# Substitutions in a nanobody against an OmpR/PhoB-type domain-containing protein

The target is an OmpR/PhoB-type domain-containing protein from Actinomycetes.

Target sequence: MPTLTDRIKFIRWPAEAGLRTVYRRQGIPCLLVVEGGARPPICTAPSEDWVRAPASREDVEARVHALRQRAYGRRTPTVDSTGVLSYGTRSIAMSSTQAELMELFIAHFEEVVYRSELEQQLARRVPAPTRNALDLHIMRLRRRIAAVGLGIGTAWGRGYILEPTPVARAWSEEGPQGMTYGSQER

Starting nanobody, numbered sequentially along the chain: EVQLVESGGGVVQPGGSLRLSCAASGSGIIIRLAAWYRQAPGKQRELVALIVFDGLTLSADSVKGRFTISRVNAKDTVYLQMNSLRPEDTALYYCYMEILRRGVVRDYWGQGTLVTVSS

Predicted complex (target, then binder):
């Protein structure tokens, strides 16, 4: 999970219209919170969206999620032909067995990979794996890929999921009496 | 750890002037953006003035021509010069900064300094 560039700013619209220009120049994504029955802004850039106040937490969260995806781009891991895993700005070398398992995980990034699929992939590399071989490879792989900010979660009863390592809850750096509906998101 | 220290608030008559200051404490910091916000009782917090690291400034329409934001980079300090003060300028004024340190930009808020404009 990146920690440096995922900022989203909430801007009161139209009361704080000048802030829209300031953050646009910096490339910082903004959610414009429309107040007082004002006309919504026209948001043509991927870095902008709007919501009408008052808005439910669920609606705001959905807009912020979509805005992050549009503005920052979706990060996906890759493995090159030499077995180097890359995610964001980090990379780490892996064994050929680890790279083959990761190829399957990456093809289903953030989706469940069933245990049987992983065992089949491992069997291509290790002709007669022991009953617990997958679990040991998953444990080692989980430890290895943490260095690039990736984790392997368990899908109870089904298999495993490659996903970004959960970071601590995003901190709001807004002031002590920050705006209630918009400021809670940062 | 970075902290913002505000000063300069007080009581002043209409038409008077005050100068607020906000100093960022900490080593290895670069102030990317600084602003003053204010909140009057019963009202939402509002932007008063803002300055970006490249020198761009912005002021709310209600204070344009009367308030001037400036900075002194060598002291990591931002000022708000408030002239021709009116009773409606009475509020708690907050310093806000976006600070780059060790490759990370974070938002910081001061504790607030009270400005009262009354005869």
């Amino acid at each position: 999970m990146p920690t440096l560039t995922d900022r989203i700013k909430f801007i009161r619209w139209p009361a704080e219209a000048g802030l829209r220009t300031v953050y646009r120049r910096q490339g910082i994504p903004c959610l414009l919170v429309v107040e007082g029955g004002a006309r919504p802004p026209i948001c043509t850039a991927p870095s902008e969206d709007w919501v009408r106040a008052p808005a439910s937490r669920e609606d705001v969260e959905a807009r912020v999620h979509a805005l992050r995806q549009r503005a920052y781009g979706r990060r996906t891991p890759t493995v090159d032909s030499t077995g180097v895993l890359s995610y964001g700005t980090r990379s780490i070398a892996m064994s050929s067995t680890q790279a083959e398992l990761m190829e399957l995980f990456i093809a289903h990034f953030e989706e469940v990979v069933y245990r049987s699929e992983l065992e089949q992939q491992l069997a291509r590399r290790v002709p007669a794996p022991t009953r617990n071989a997958l679990d040991l490879h998953i444990m080692r792989l989980r430890r290895r890929i943490a260095a690039v900010g990736l984790g392997i979660g368990t899908a109870w009863g089904r298999g495993y999921i490659l996903e970004p390592t959960p970071v601590a809850r995003a901190w709001s750096e807004e002031g002590p009496q920050g705006m209630t509906y918009g400021s809670q998101e940062r | 750890e970075v902290q913002l220290v505000e000063s300069g608030g007080g009581v002043v008559q209409p038409g008077g002037s005050l100068r607020l200051s906000c100093a960022a404490s900490g080593s290895g910091i670069i102030i990317r953006l600084a602003a003053w916000y204010r909140q009057a009782p019963g009202k939402q917090r509002e932007l008063v003035a803002l300055i970006v690291f490249d020198g761009l400034t912005l002021s709310a329409d209600s204070v344009k021509g009367r308030f001037t934001i400036s900075r002194v980079n060598a002291k990591d300090t931002v000022y708000l010069q408030m002239n021709s003060l009116r009773p409606e300028d009475t509020a708690l004024y907050y310093c806000y900064m976006e600070i780059l340190r060790r490759g990370v930009v974070r938002d910081y808020w001061g504790q607030g300094t009270l400005v009262t404009v009354s005869s």

All structures and outcomes here are computed predictions, untested by experiment.

## Round 1: Glu98Ala and Tyr108Phe

In our computational screen, the binder substitutions Glu98Ala and Tyr108Phe are predicted to weaken binding greatly. In the starting design, our initial reference, Glu98 of the CDR3 loop forms salt bridges with target Arg7 and Lys9, and both hydrogen-bonds to and rests against target Tyr23. Alanine cannot supply those polar bonds, and the variant has no reliable placement on the target. Binder Tyr108 has no consistent contact, so losing glutamate is the likelier cause.

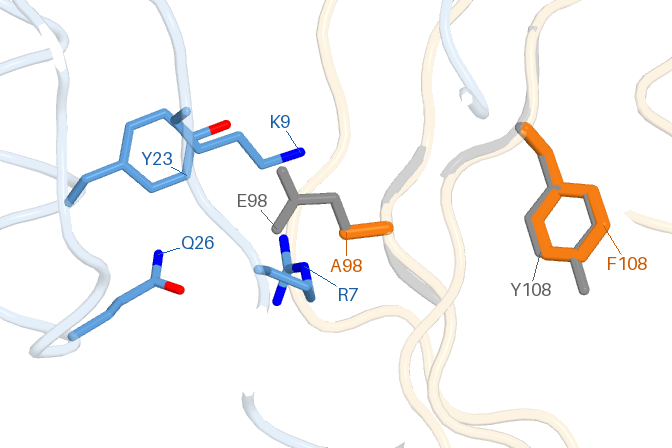
Glu98Ala and Tyr108Phe overlaid on the reference pose, with old side chains gray, new ones orange, and target Arg7, Lys9, Tyr23 and Gln26 blue. Here and below, any dashes link polar atoms that lie close in one sampled model; the text goes by what most predictions agree on, which may be fewer bonds.

## Round 2: Glu98Asp and Arg106Tyr

With Glu98Asp and Arg106Tyr in CDR3, the binder is predicted to underperform the reference. It docks differently, with Asp98 keeping only the salt bridge to target Lys9, while Tyr106 reaches target Leu4 from a previously unengaged position. Aspartate keeps the charge but is one carbon shorter, which suggests that reach matters too.

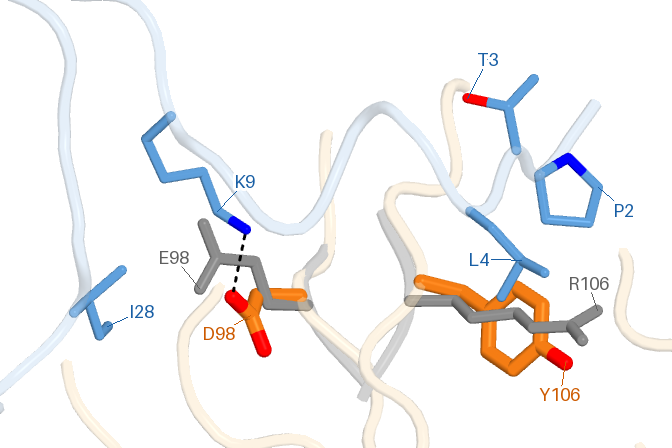
Glu98Asp and Arg106Tyr near target Leu4 and Lys9, with the reference overlaid on the new pose.

## Round 3: Glu98Tyr and Asp107Lys

There is reason to expect that Glu98Tyr with Asp107Lys makes binding much weaker. In the reference, both CDR3 acids pair with target Arg7 and Lys9. A bulky neutral ring and a positive charge probably suit this basic patch poorly, and no dependable binding mode emerges.

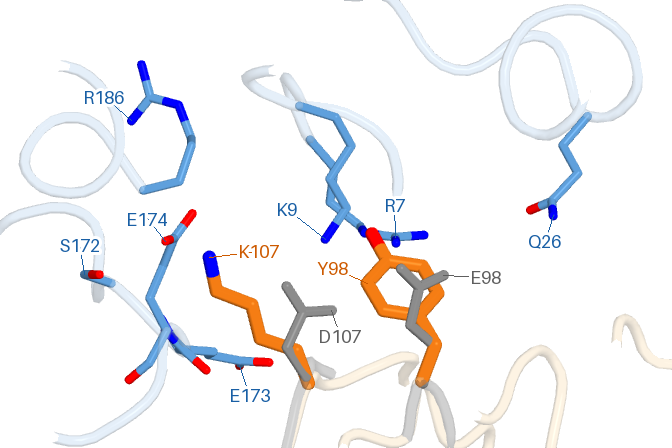
Glu98Tyr and Asp107Lys overlaid on the reference pose, near target residues including Arg7, Lys9 and Gln26.

## Round 4: Glu98Asp and Val104Tyr

Our screen predicts that Glu98Asp with Val104Tyr weakens binding sharply. The shorter acid now comes with a large ring at a CDR3 position that only grazes target Leu4 in the reference. The modelled complex is too uncertain to show how either new side chain contributes.

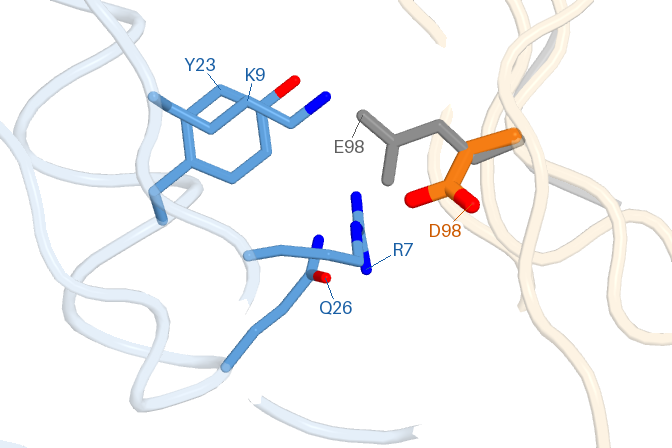
Glu98Asp overlaid on the reference pose, beside target Arg7, Lys9, Tyr23 and Gln26.

## Round 5: Leu50Met and Tyr96Val

Carrying Leu50Met and Tyr96Val, the binder is predicted to fall short of the reference. Valine cannot reproduce the hydrogen bond from CDR3 Tyr96 to target Lys9. The binder sits differently, and position 50 in CDR2 leaves target Val22 for Phe10. Either substitution could be responsible.

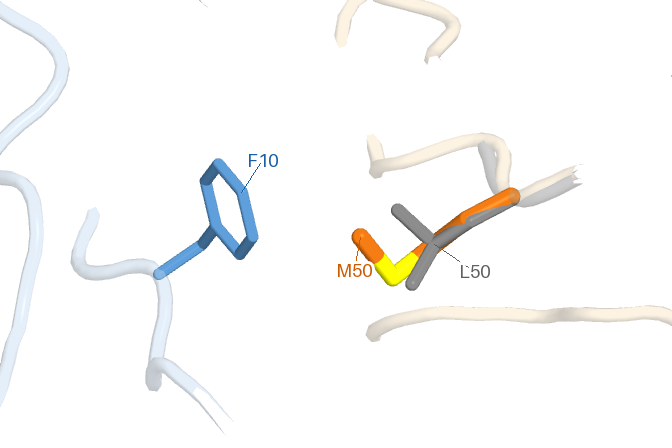
Leu50Met beside target Phe10, with the reference overlaid on the new pose.

## Round 6: Asp54Asn and Asp107Asn

Asp54Asn with Asp107Asn is expected to make binding much weaker. In the reference, CDR2 Asp54 forms a salt bridge with target Arg25, and Asp107 pairs with target Arg7 and Lys9. Asparagine is similar in size but neutral, so the failure to find a convincing pose suggests that charge matters at one or both positions.

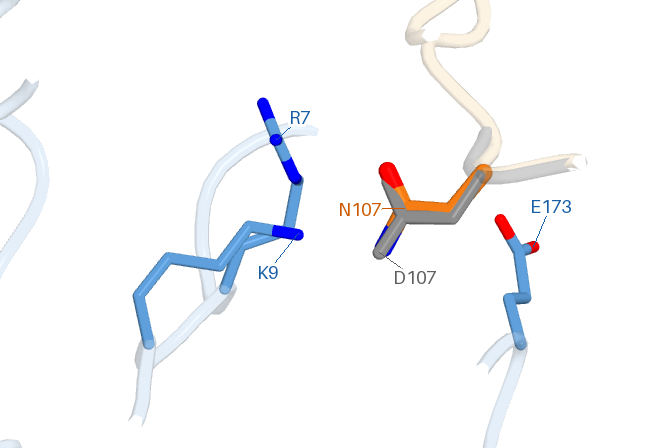
Asp107Asn overlaid on the reference pose, near target Arg7, Lys9 and Glu173.

## Round 7: Leu56Tyr and Leu58Trp

In our screen, Leu56Tyr and Leu58Trp are predicted to strengthen binding, and this variant becomes the reference. Both CDR2 positions face a target helix. Tyr56 keeps leucine's contact with target Arg25 and extends over Thr21 and Val22. Trp58, like the leucine before it, covers target Gly18, where the absence of a side chain plausibly leaves room for a broad ring.

As the binder shifts, its Tyr37 gains a hydrogen bond to target Glu16, its Leu47 meets that same residue, and its Leu50 reaches target Gly18. Fuller coverage of this surface may explain the gain, though neither substitution is tested alone.

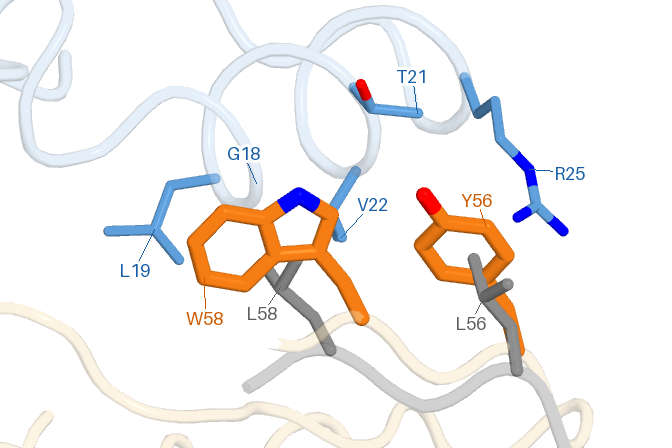
Leu56Tyr and Leu58Trp with target Gly18, Leu19, Thr21, Val22 and Arg25.

## Round 8: Leu100Ser and Arg106Leu

With Leu100Ser and Arg106Leu in place, the binder roughly matches the reference in predicted binding, and the pair is not kept. The pose moves, but neither CDR3 position consistently touches the target before or after, which may explain the tolerance.

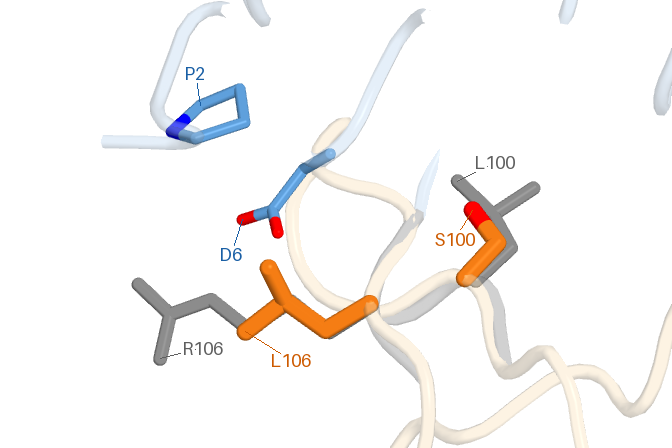
Leu100Ser and Arg106Leu with target Pro2 and Asp6, the reference overlaid on the new pose.

## Round 9: Val52Ala, Tyr56Leu and Arg106Asp

There is reason to expect that Val52Ala, Tyr56Leu and Arg106Asp together make binding stronger, and all three pass into the new reference. In CDR2, the smaller Ala52 still lies against target Val22, while the restored Leu56 contacts target Thr21 and Arg25 but gives up Val22. The binder shifts, and its Tyr37 loses the hydrogen bond to target Glu16.

These contacts do not explain the improvement. Position 106 still has no regular partner, although a more negative CDR3 might suit the basic patch from a distance.

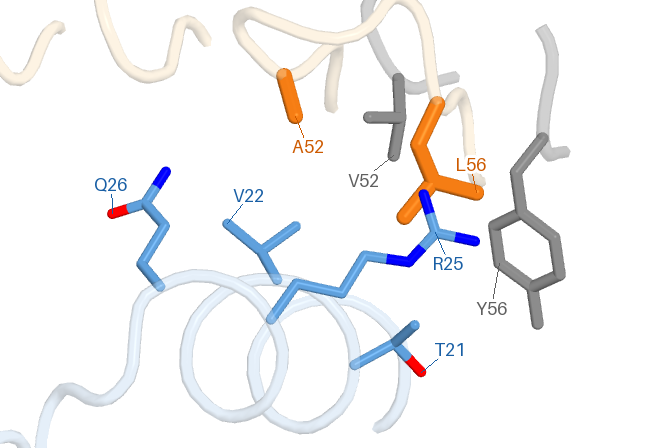
Val52Ala and Tyr56Leu with target Thr21, Val22, Arg25 and Gln26.

## Round 10: Trp58Tyr, Arg102Gly and Val104Ile

The screen predicts weaker binding for Trp58Tyr, Arg102Gly and Val104Ile, so the reference stands. Tyr58 still covers target Gly18 in a shifted pose, and neither CDR3 position engages the target before or after. The smaller ring may cover the helix less well, or the new glycine may loosen the loop.

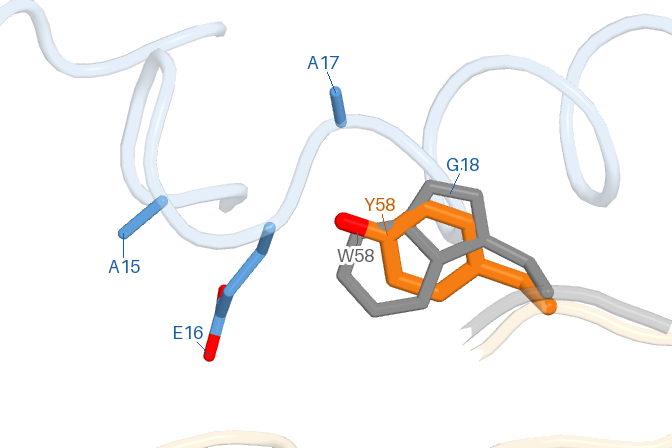
Trp58Tyr with target Ala15, Glu16, Ala17 and Gly18.

## Round 11: Trp58Leu, Val104Pro and Asp106Arg

With Trp58Leu, Val104Pro and Asp106Arg, the binder is predicted to fall far below the reference. Leu58 stays on target Gly18, but the pose moves: binder Leu33 and Ala52 lose target Val22, and binder Leu50 loses Gly18. This fits a role for tryptophan in seating the binder. Positions 104 and 106 remain unengaged, yet proline's rigidity or the restored positive charge could also contribute.

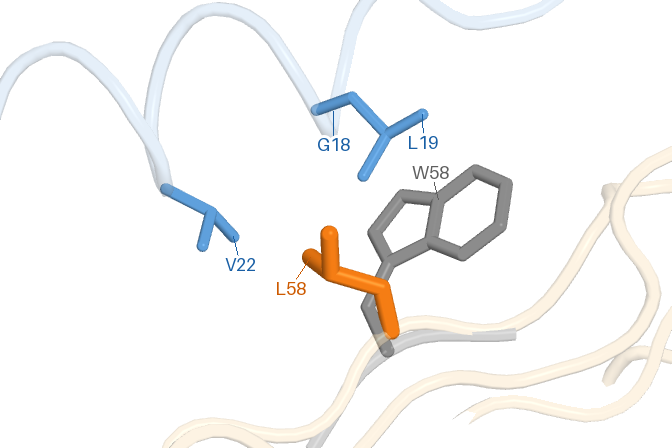
Trp58Leu near target Gly18, Leu19 and Val22, with the reference overlaid on the new pose.

## Round 12: Leu50Ile, Tyr96Phe and Gly103Phe

Leu50Ile, Tyr96Phe and Gly103Phe are expected to weaken binding and are not kept. Ile50 preserves leucine's contacts with target Gly18, Leu19 and Val22, and Phe103 in CDR3 only brushes target Thr89 and Arg90. Phe96 lacks tyrosine's hydroxyl and loses the hydrogen bond to target Lys9, a plausible cost.

The accompanying shift trades other contacts. Binder Leu33 gains target Leu19 and binder Tyr37 regains target Glu16, while binder Leu47 and Leu56 lose target Leu19 and Thr21, respectively.

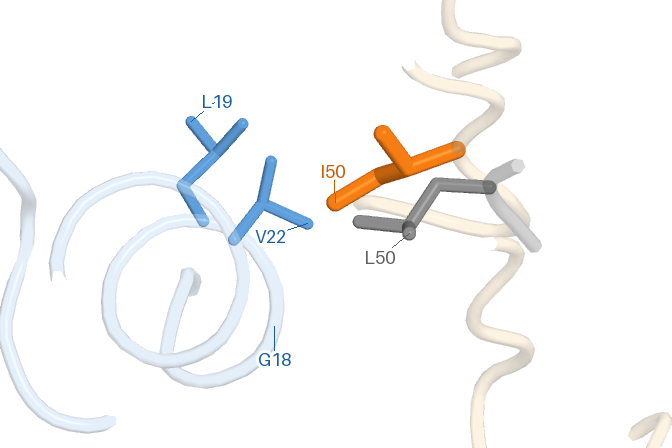
Leu50Ile with target Gly18, Leu19 and Val22.

## Round 13: Leu33Thr and Tyr96Ile

In our screen, Leu33Thr with Tyr96Ile is predicted to weaken binding greatly. Leu33 in CDR1 nestles against target Val22 and Tyr23, whereas the smaller, polar threonine hydrogen-bonds to target Gln26. Ile96 cannot keep the bond to target Lys9. In the shifted pose, binder Glu98 also leaves target Tyr23 and binder Leu56 leaves target Thr21. The new hydrogen bond apparently cannot offset these losses.

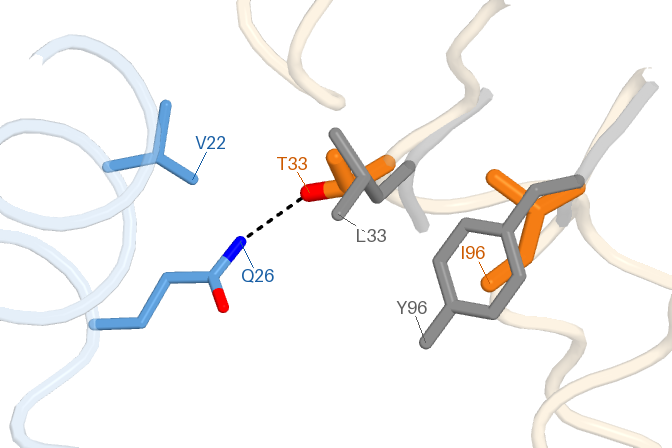
Leu33Thr and Tyr96Ile with target Val22 and Gln26, the reference overlaid on the new pose.

## Round 14: Leu33Ile and Glu98Asp

With Leu33Ile and Glu98Asp in place, predicted binding trails the reference by a wide margin. The binder docks differently, although Ile33 still contacts target Val22 and Tyr23. As in round 2, Asp98 holds target Lys9 but loses Arg7 and Tyr23. The shortened acid is the leading suspect, though isoleucine's different branching may matter too.

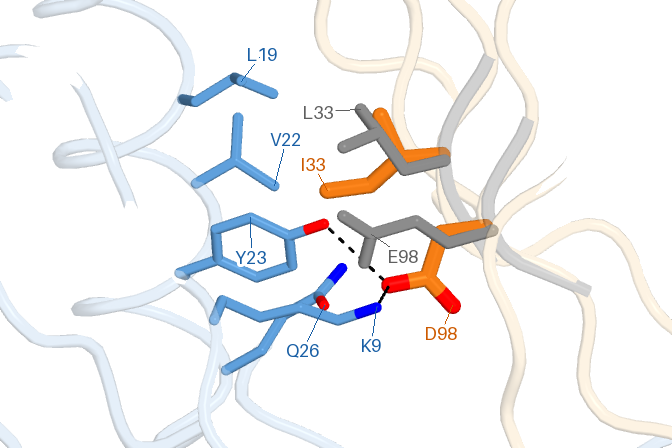
Leu33Ile and Glu98Asp near target Lys9, Val22 and Tyr23, with the reference overlaid on the new pose.

## Round 15: Leu50Thr, Leu56Lys and Tyr96Phe

There is reason to expect that Leu50Thr, Leu56Lys and Tyr96Phe make binding much weaker. Each has a plausible cost. Thr50 only skims target Gly18, Leu19 and Val22, which leucine covers. Lys56 still lies along target Arg25 but brings like charges together. Phe96 loses the bond to target Lys9 and scarcely reaches target Tyr23. As the binder shifts, its Tyr37 regains the bond to target Glu16 and its Leu47 loses target Leu19.

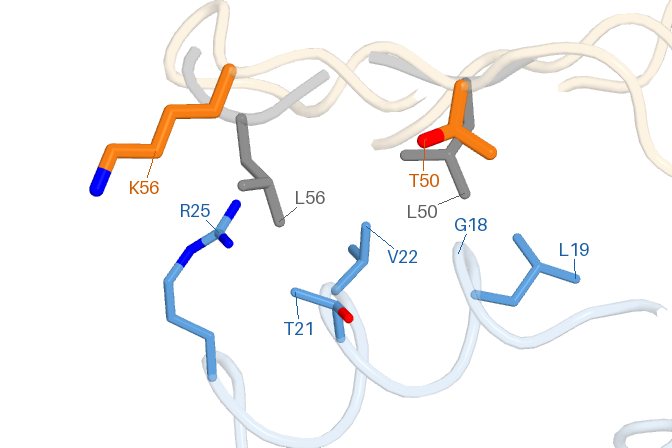
Leu50Thr and Leu56Lys with target Gly18, Leu19, Thr21, Val22 and Arg25.

## Round 16: Leu33Ala, Asp54Glu and Gly103Ala

Our screen predicts a large loss of binding for Leu33Ala, Asp54Glu and Gly103Ala. The binder adopts another orientation, with Ala33 no longer holding target Val22 and Tyr23. The acid at 54 leaves target Arg25 for Arg12 and approaches the like charge of target Glu35, while position 103 stays unengaged. Lost hydrophobic bulk or the longer acid could drive the rearrangement.

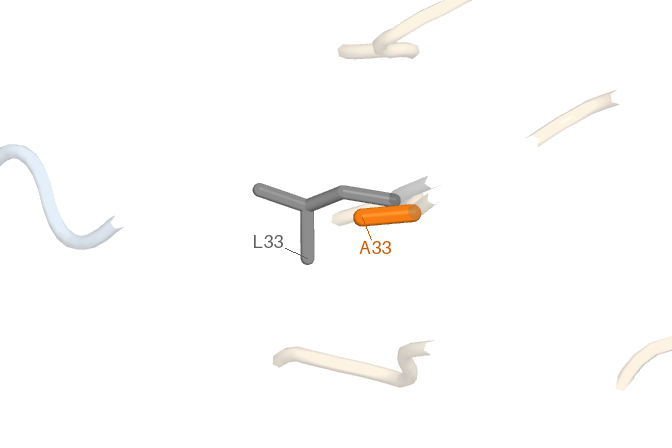
Leu33Ala, with the reference overlaid on the new pose and no target residue near enough to draw.

## The best design overall

The round 9 design ranks highest and is predicted to bind far better than the start, with moderate confidence in its modelled interface. Its net substitutions are Val52Ala, Leu58Trp and Arg106Asp.

Final sequence: EVQLVESGGGVVQPGGSLRLSCAASGSGIIIRLAAWYRQAPGKQRELVALIAFDGLTWSADSVKGRFTISRVNAKDTVYLQMNSLRPEDTALYYCYMEILRRGVVDDYWGQGTLVTVSS

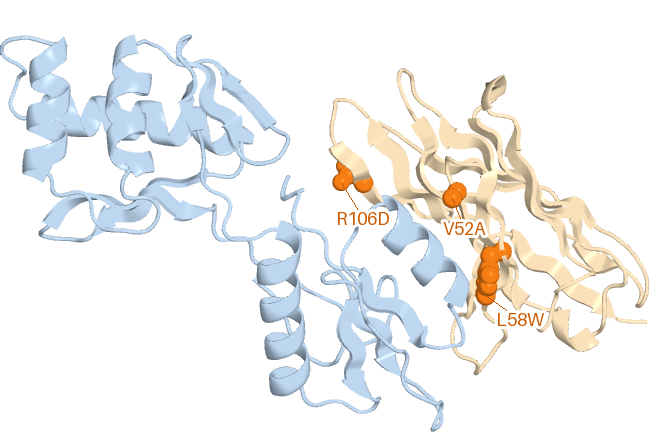
The whole final complex, with the target pale blue, the binder pale orange, and binder Ala52, Trp58 and Asp106 as orange spheres.

## What this target wants from a binder

Substitutions always come in groups here, so preferences at single positions are inferences.

The predictions favor acids facing the target's basic residues: binder Glu98 and Asp107 at target Arg7 and Lys9, and binder Asp54 at target Arg25. Position 98 appears to need glutamate's length, which also reaches target Tyr23, and position 96 a tyrosine to hydrogen-bond with target Lys9. Framework Gln44 and Arg45 of the binder add hydrogen bonds to target Arg12, but their importance is untested.

Along the target helix from Gly18 to Arg25, the predictions favor hydrophobic coverage, with leucines at binder positions 33 and 50 and tryptophan at 58. Improved designs carry either leucine or tyrosine at 56, and either valine or alanine at 52. Positions 100 and 106 appear more tolerant, with an acid at 106 possibly helpful.

The predictions argue against neutralizing or reversing the interface acids, shortening Glu98, removing the Tyr96 hydroxyl, shrinking the side chains at 33, 50 or 58, and placing a positive charge beside target Arg25.